A tryptophan, the bulkiest of the amino acids, sits on a strand at the binding site considered here. It belongs to the target, the RNA chaperone Hfq from a Deltaproteobacteria bacterium. The binder is a 94-residue minibinder. Everything said here about structures and binding comes from computed predictions, not from measurement.

Target sequence: MERAKINVQDQVLNVSRKERVLVEIQLMGGEKIRGHIQSFDEYCIWLKQEDGKETMVYKHALISLTPQTPILLSKKELSKEGQ

Starting binder: SPAEAVIDENALDPDIPAEFLRLFRALHRVLRERFGIRASFFTIDRRALAPGQTPLERLAEIVRRLENGEVRLPELLRYRRLPDGTYHFVPLPQ

Computed backbone of the complex, before any changes:
């Protein structure tokens, strides 16, 4: 992972989505929202909130993304680091 | 860019609706190019949906109407300016 390790990592997004972990997102402007990642790509994240709202976040507005329960970047991911 | 995050498109799960992401990016583009406004995030509440309408269908409708110049922004979206000069958009109830 040579360039995209700052604040938001592809592995965290993908693991959080696949394991359906509740995440808290802090947005530019100070707003915090919680939900489950439905999808993401190079520009945006689709979050479904527990109250049924759906929020699409443009990544340029993302300050932090914090899984609310521990995630593992998998034993396989750790053993194959750099792959 | 230190804050830039790059996500490989190949990492997307096949059951993820690619059309939803495409429309969301189109929304960002139309707001920026036609209205000079940069969006930070966009929230769809169930109350902004017509009976039987999906969030995808509502997003497509919004993008189409903005692209075609059919409406002015305040007729379709509620919005709030954020400290960085970008905007949070919420579709108005129907």
């Amino acid at each position: 992972m040579e360039r995209a390790k700052i604040n938001v990592q592809d592995q965290v997004l993908n693991v959080s989505r696949k394991e359906r972990v509740l995440v808290e997102i802090q947005l530019m402007g100070g707003e915090k929202i919680r939900g489950h990642i439905q999808s993401f790509d190079e520009y945006c994240i689709w979050l479904k909130q527990e109250d049924g709202k759906e929020t699409m976040v443009y990544k340029h507005a993302l300050i932090s993304l914090t899984p609310q329960t521990p995630i593992l970047l998998s034993k396989k991911e750790l053993s194959k680091e750099g792959q | 860019s230190p804050a830039e995050a790059v996500i490989d498109e190949n990492a997307l799960d096949p059951d993820i609706p690619a059309e939803f992401l495409r429309l969301f990016r189109a929304l960002h583009r139309v707001l920026r190019e036609r209205f000079g406004i940069r969006a930070s995030f966009f929230t769809i509440d169930r109350r902004a949906l017509a009976p039987g309408q999906t969030p995808l269908e509502r997003l497509a409708e919004i993008v189409r109407r903005l692209e075609n110049g059919e409406v002015r922004l305040p007729e379709l979206l509620r919005y709030r300016r954020l400290p960085d000069g970008t905007y949070h958009f919420v579709p108005l109830p129907q």

In the starting model, the binder's second helix lies across the target's Trp46, Met56 and Tyr58. The binder's first strand and the loop before it pair with the target's backbone at Glu54, Met56 and Tyr58. Each variant is built on the best design so far and compared with it.

## Variant 1: F20L+D84Y

The binder is changed by F20L+D84Y, and what follows for predicted binding is impairment. Beforehand, the binder's Phe20, in the second helix, rests against the target's Trp46 and Met56, and its loop residue Asp84 touches the target's Met28. Leucine offers less nonpolar surface, while tyrosine adds bulk. The variant cannot be placed reliably, so neither mutation can be singled out. The starting design stays.

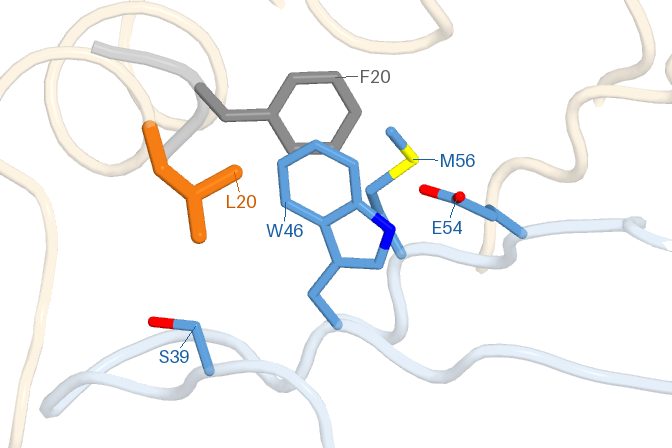
F20L beside the target's Trp46 and Met56, with the old side chain gray, the new one orange and target residues blue. Here and below, any dashes link polar atoms that lie close in one sampled model; the text follows the consensus of the predictions, so the two can differ.

## Variant 2: E9F+L82F

The short version for E9F+L82F: likely worse binding. The binder's Glu9, in a loop, has no lasting contact with the target, and its Leu82, on the second strand, only grazes the target's Met28. With phenylalanine at both positions, no dependable binding geometry emerges. The sparse original contacts do not explain the loss, and the pair is dropped.

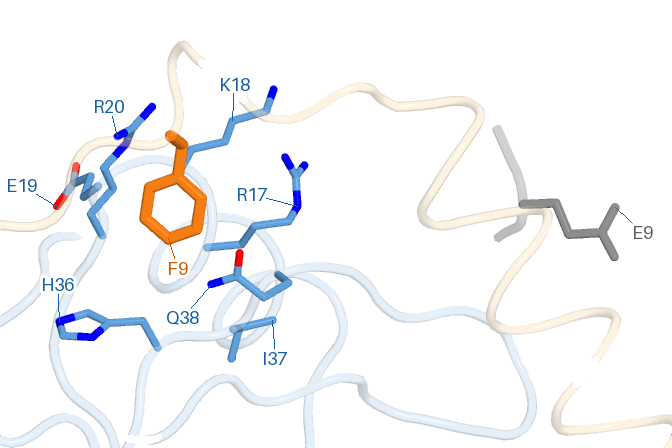
E9F overlaid on the earlier pose, near the target's Arg17, Lys18 and Arg20.

## Variant 3: F24Y+R38P

The F24Y+R38P variant may well be predicted to bind far less tightly than the best design so far. The binder's Phe24, in the second helix, nestles among the target's Cys44, Met56, Val57 and Tyr58, while its loop residue Arg38 brushes the target's His60. The variant's placement is uncertain. A hydroxyl may fit poorly in that largely nonpolar patch, or proline may distort the loop. Neither is kept.

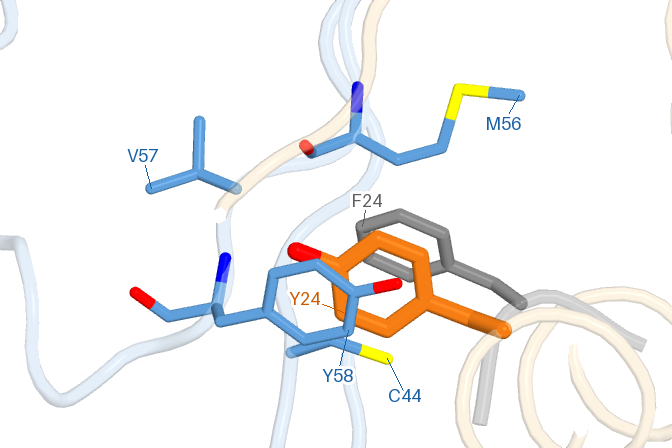
F24Y overlaid on the earlier pose, with the target's Cys44, Met56, Val57 and Tyr58.

## Variant 4: I16A+F42G

When introduced into this binder, I16A+F42G severely impairs predicted binding. The binder's Ile16, in the second helix, leans on the target's Ser39, and its Phe42, on the first strand, hydrogen-bonds backbone to backbone with the target's Met56. Both mutations strip away hydrophobic bulk that may support the interface. The model no longer settles on a position for the binder, and the pair is discarded.

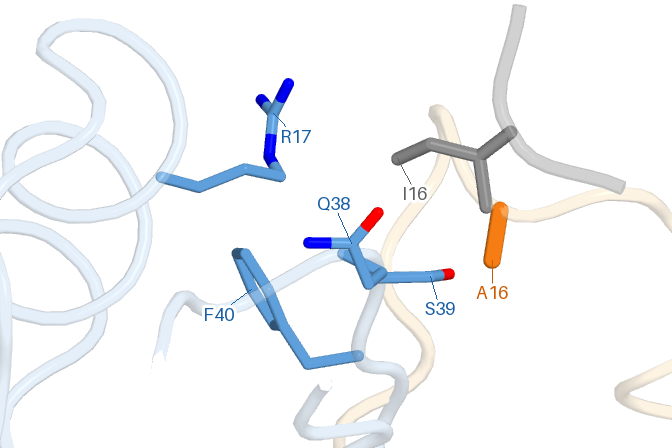
I16A overlaid on the earlier pose, near the target's Gln38, Ser39 and Phe40.

## Variant 5: F42G

The binder is changed by F42G alone, and the computed consequence is weaker binding, again with no trustworthy placement. Glycine can still make backbone hydrogen bonds, but its flexibility plausibly loosens the strand that pairs with the target's Met56. The loss is smaller than in variant 4, suggesting that I16A adds harm there. The binder keeps Phe42.

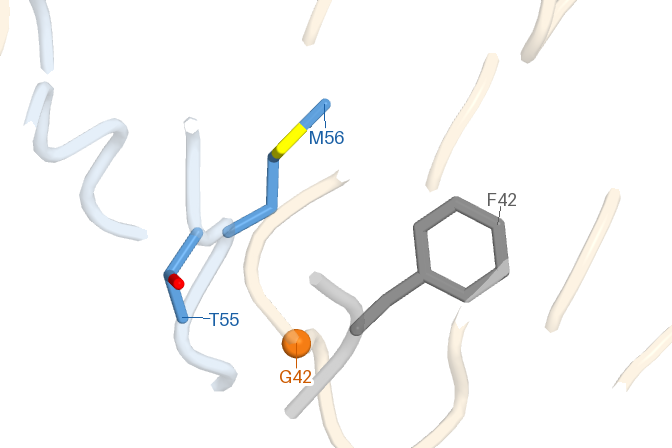
F42G overlaid on the earlier pose, beside the target's Thr55 and Met56.

## Variant 6: I7A

The short version for I7A: likely better binding, as modelled. Position 7 lies in the binder's first helix, and neither isoleucine nor alanine holds a contact with the target. The binder does shift on the target, so the smaller side chain may act indirectly, but the contacts give no explanation. This becomes the best design so far.

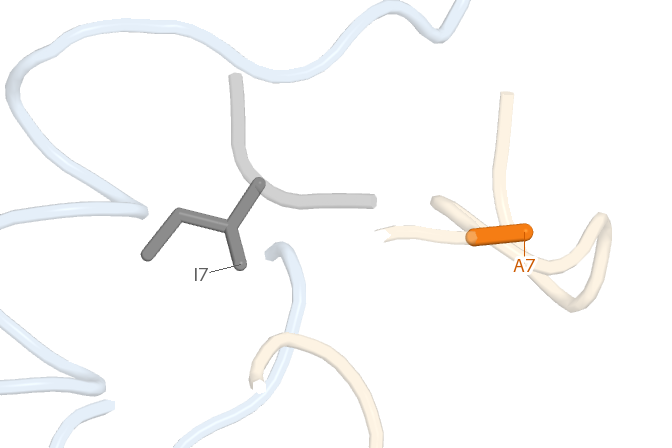
I7A, with the old binder overlaid on the new pose and no target residue near enough to draw.

## Variant 7: A7F+A39R

The A7F+A39R variant is expected to bind far less tightly than the best design so far. The binder's Ala7 makes no stable contact, but its loop residue Ala39 sits against the target's Tyr58 and hydrogen-bonds through its backbone to the target's His60. The variant has no convincing docked position. Arginine may crowd this close approach, or phenylalanine may undo the benefit of a small residue 7. Both alanines stay.

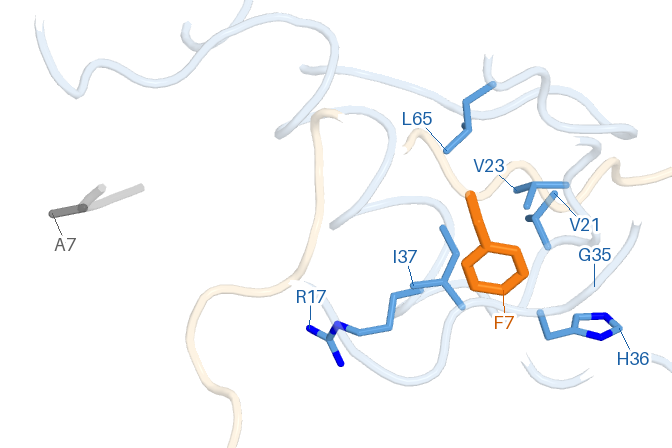
A7F overlaid on the earlier pose, near the target's Arg17, Val21 and Ile37.

## Variant 8: L21F+R46P

Introducing L21F+R46P improves predicted binding. In the binder's second helix, Leu21 reaches only the target's Phe40 and Asp41. Phe21 keeps these and extends to the target's Ser39, Cys44, Trp46 and Met56, so its broad ring seems to fill the space better. In a binder loop, Pro46 meets the target's Gly52 and Lys53, where Arg46 had no regular partner.

The binder's Phe24 loses its backbone hydrogen bond to the target's Tyr58. Both mutations are carried forward, with their separate shares of the gain unknown.

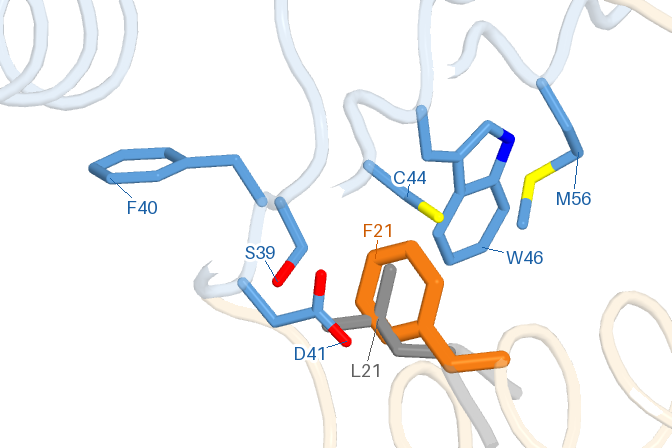
L21F among the target's Ser39, Phe40, Asp41, Cys44, Trp46 and Met56.

## Variant 9: V6Y+F41Y

The binder is changed by V6Y+F41Y, and what follows for modelled binding is enhancement. On the binder's first strand, Tyr41 preserves the phenylalanine's contacts with the target's Leu27, Thr55 and Val57, and adds a hydrogen bond to the target's Glu31. A nonpolar patch with an acid at its edge suits a ring tipped with a hydroxyl. In the binder's first helix, Tyr6 reaches the target's Ile6, whereas valine had no consistent contact. Either could contribute, and both are kept.

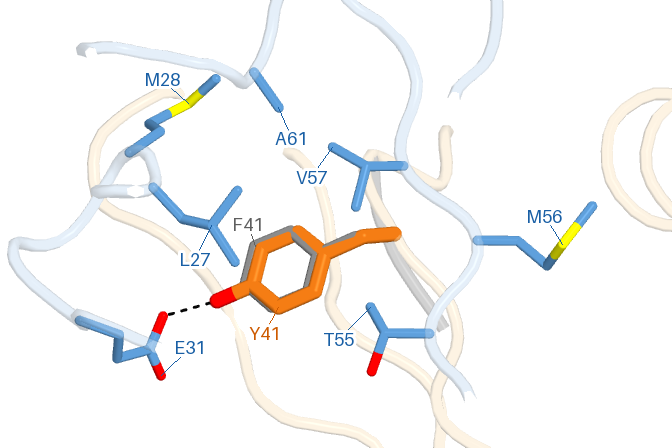
F41Y with the target's Leu27, Glu31, Thr55 and Val57.

## Variant 10: F42I+P55A

The short version for F42I+P55A: likely stronger binding in the prediction. The binder's Ile42 retains the backbone pairing with the target's Met56 and now also presses against that residue. Isoleucine favors strands, which may help. In the binder's third helix, Ala55 only skims the target's Glu54, which proline contacted more fully. The binder's Phe21 also gains the target's Ile45. The pair joins the best design so far.

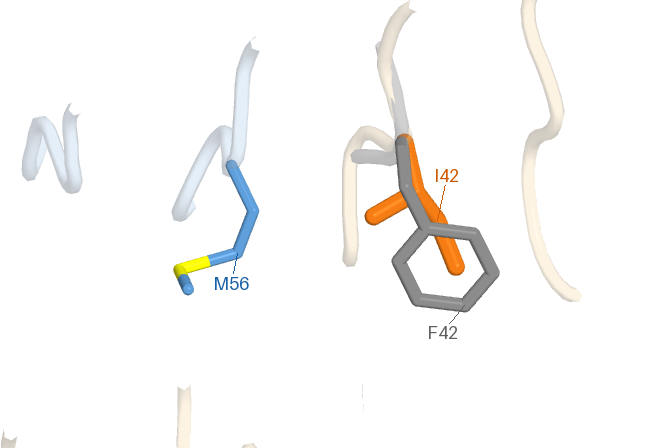
F42I beside the target's Met56.

## Variant 11: R25Y+P46K

The R25Y+P46K variant may well bind about as tightly as the best design so far, by prediction. In the binder's second helix, Arg25 forms a salt bridge with the target's Asp41. Tyr25 substitutes a hydrogen bond and lies against the target's Cys44 and Tyr58. The binder's Lys46 gives up the proline's contacts with the target's Gly52 and Lys53, and its Phe24 loses the target's Val57. Gains and losses may cancel, and nothing is adopted.

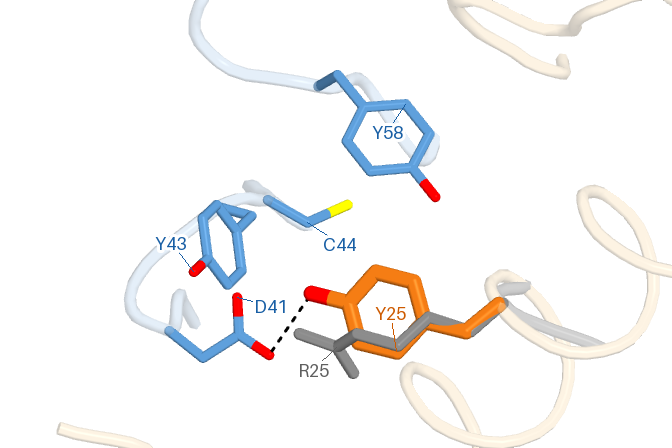
R25Y with the target's Asp41, Tyr43, Cys44 and Tyr58.

## Variant 12: F20L+D84N

When introduced, F20L+D84N has essentially no effect on predicted binding. The binder's Leu20 still meets the target's Trp46 and Met56, and its Asn84 still meets the target's Met28, although neighboring contacts rearrange. Leucine therefore seems adequate here. The loss in variant 1 may reflect Tyr84 or the different background. The best design so far is unchanged.

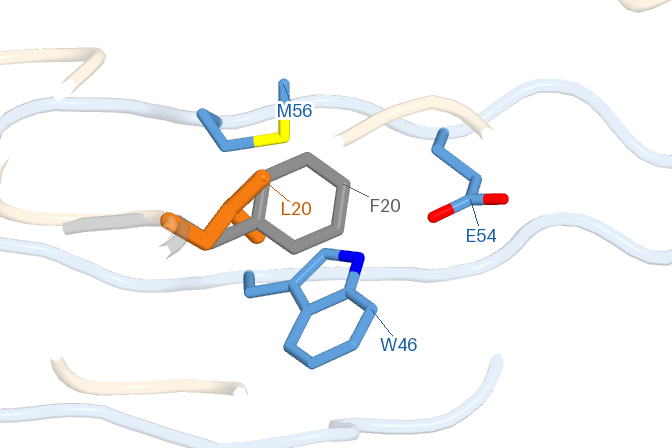
F20L with the target's Trp46, Glu54 and Met56.

## Variant 13: F20T+F21Y

The binder is changed by F20T+F21Y, and the predicted result is impairment. The binder's Thr20 keeps the target's Trp46 but loses Met56. Its Tyr21 hydrogen-bonds to the target's Ser39 and Phe40 backbone, while leaving the target's Cys44, Ile45, Trp46 and Met56. The binder shifts, and its Pro17 parts from the target's Ser39 and Trp46. Thinner nonpolar coverage is a plausible cause, and both phenylalanines stay.

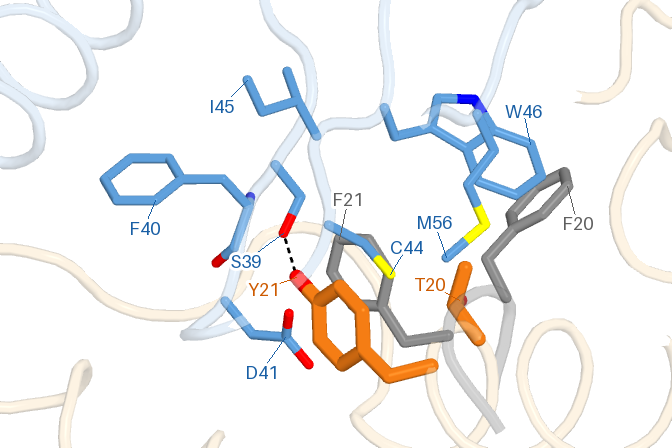
F20T+F21Y with the target's Ser39, Phe40, Trp46 and Met56.

## Variant 14: L12M

The short version for L12M: likely no change in computed binding. The binder's loop residue Leu12 has no persistent contact at this stage, whereas the longer methionine reaches the target's Trp46. The binder's Ala5 and Asp8 also pick up the target's Asn14 and Lys18, respectively. Contacts from such peripheral positions may be too loose to matter, and the mutation is not kept.

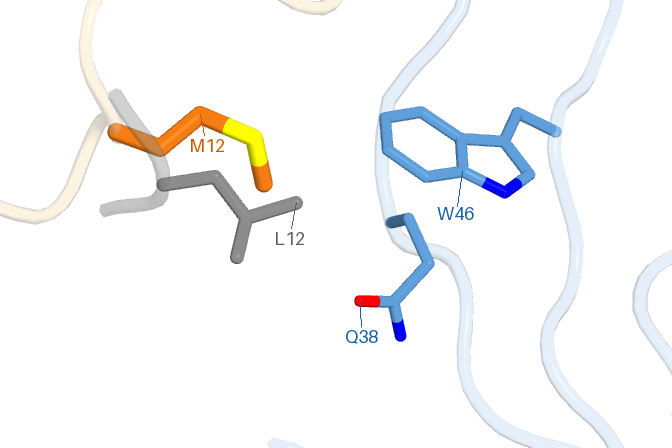
L12M near the target's Gln38 and Trp46.

## Variant 15: F24L+I44Y

The F24L+I44Y variant is predicted to bind far less tightly than the best design so far. The binder's Leu24 holds the target's Cys44, Met56 and Tyr58, with a backbone hydrogen bond to the last, but loses Val57. On the binder's first strand, Tyr44 keeps the backbone pairing with the target's Glu54 and adds contact with Met56.

Elsewhere, some contacts are gained, but the binder's Ile16 and Pro17 both leave the target's Trp46. Either mutation may unseat the helix, and both are discarded.

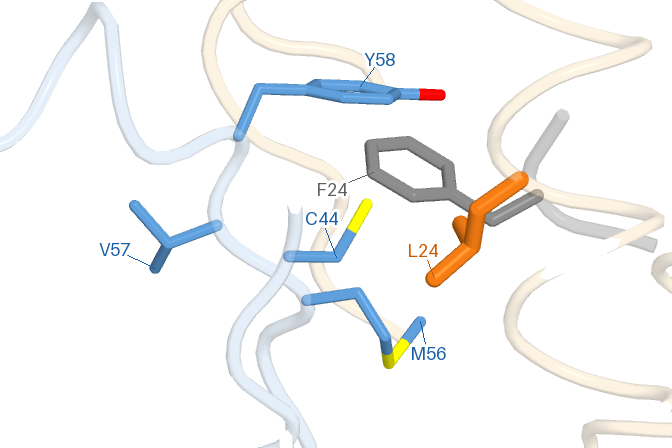
F24L with the target's Cys44, Met56, Val57 and Tyr58.

## Variant 16: R25Y

Introduced alone, R25Y leaves predicted binding about the same. The binder's Tyr25 again trades the salt bridge with the target's Asp41 for a hydrogen bond plus contact with the target's Cys44 and Tyr58. The exchange appears even, which also suggests that P46K costs little in variant 11. The binder retains Arg25.

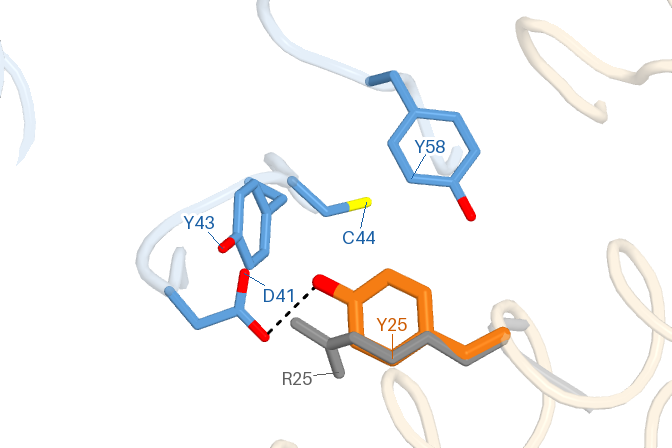
R25Y beside the target's Asp41, Cys44 and Tyr58.

## Variant 17: F21Y

The binder is changed by F21Y, with no net effect on modelled binding. The binder's Tyr21 stays against the target's Phe40, Asp41 and Cys44 but loses Ile45, Trp46 and Met56. Hydrogen bonds to the target's Ser39 and Phe40 backbone may compensate. This points to F20T as the liability in variant 13, at least alongside Tyr21. The binder keeps Phe21.

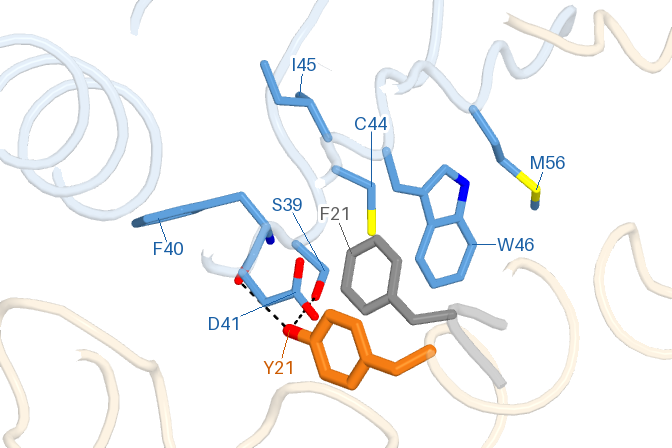
F21Y with the target's Ser39, Phe40, Asp41 and Cys44.

## Variant 18: P17K+L82F

The short version for P17K+L82F: likely much worse binding, as computed. In the binder's second helix, Lys17 hydrogen-bonds to the target's Phe40 backbone but abandons the proline's contacts with the target's Ser39 and Trp46. The binder's residue 82 moves from the target's Met28 to Gly29, and its Phe21 loses the target's Met56. New hydrogen bonds from the binder's Asn10 apparently fail to compensate. Either mutation may be responsible, and neither is kept.

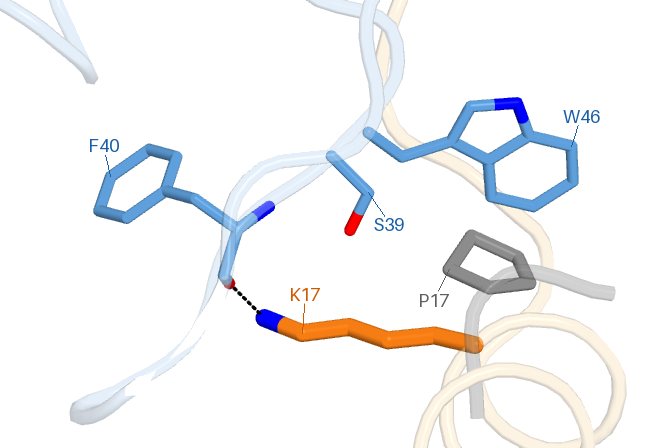
P17K with the target's Ser39, Phe40 and Trp46.

## What this target wants

The best design overall is variant 10, carrying V6Y+I7A+L21F+F41Y+F42I+R46P+P55A. It is predicted to bind far better than the starting design, and its interface is modelled with confidence.

Final binder: SPAEAYADENALDPDIPAEFFRLFRALHRVLRERFGIRASYITIDPRALAPGQTALERLAEIVRRLENGEVRLPELLRYRRLPDGTYHFVPLPQ

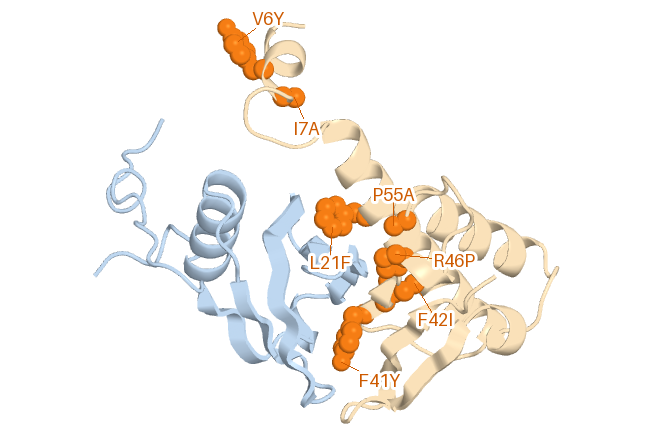
The final complex, with the target pale blue, the binder pale orange and the side chains that differ from the start as orange spheres.

The predictions favor a largely nonpolar helix face over the target's Trp46, Met56 and Tyr58. On the binder, that means Ile16 and Pro17, phenylalanine or leucine at 20, an aromatic ring at 21 and phenylalanine at 24. Binder position 25 can meet the target's Asp41 with either arginine or tyrosine.

They also favor backbone pairing through binder positions 40, 42 and 44. The best design places tyrosine at 41, where its hydroxyl reaches the target's Glu31, and strand-forming isoleucine at 42. Away from the contacts, alanine is preferred to isoleucine at binder position 7.

The clearest things to avoid in the binder are glycine at 42 and, by inference, a small polar residue such as threonine at 20. Replacing its Ile16, Pro17, Phe24 or Ala39, or putting phenylalanine at 82, also accompanies weaker predicted binding, although each of these changes appears only alongside another mutation.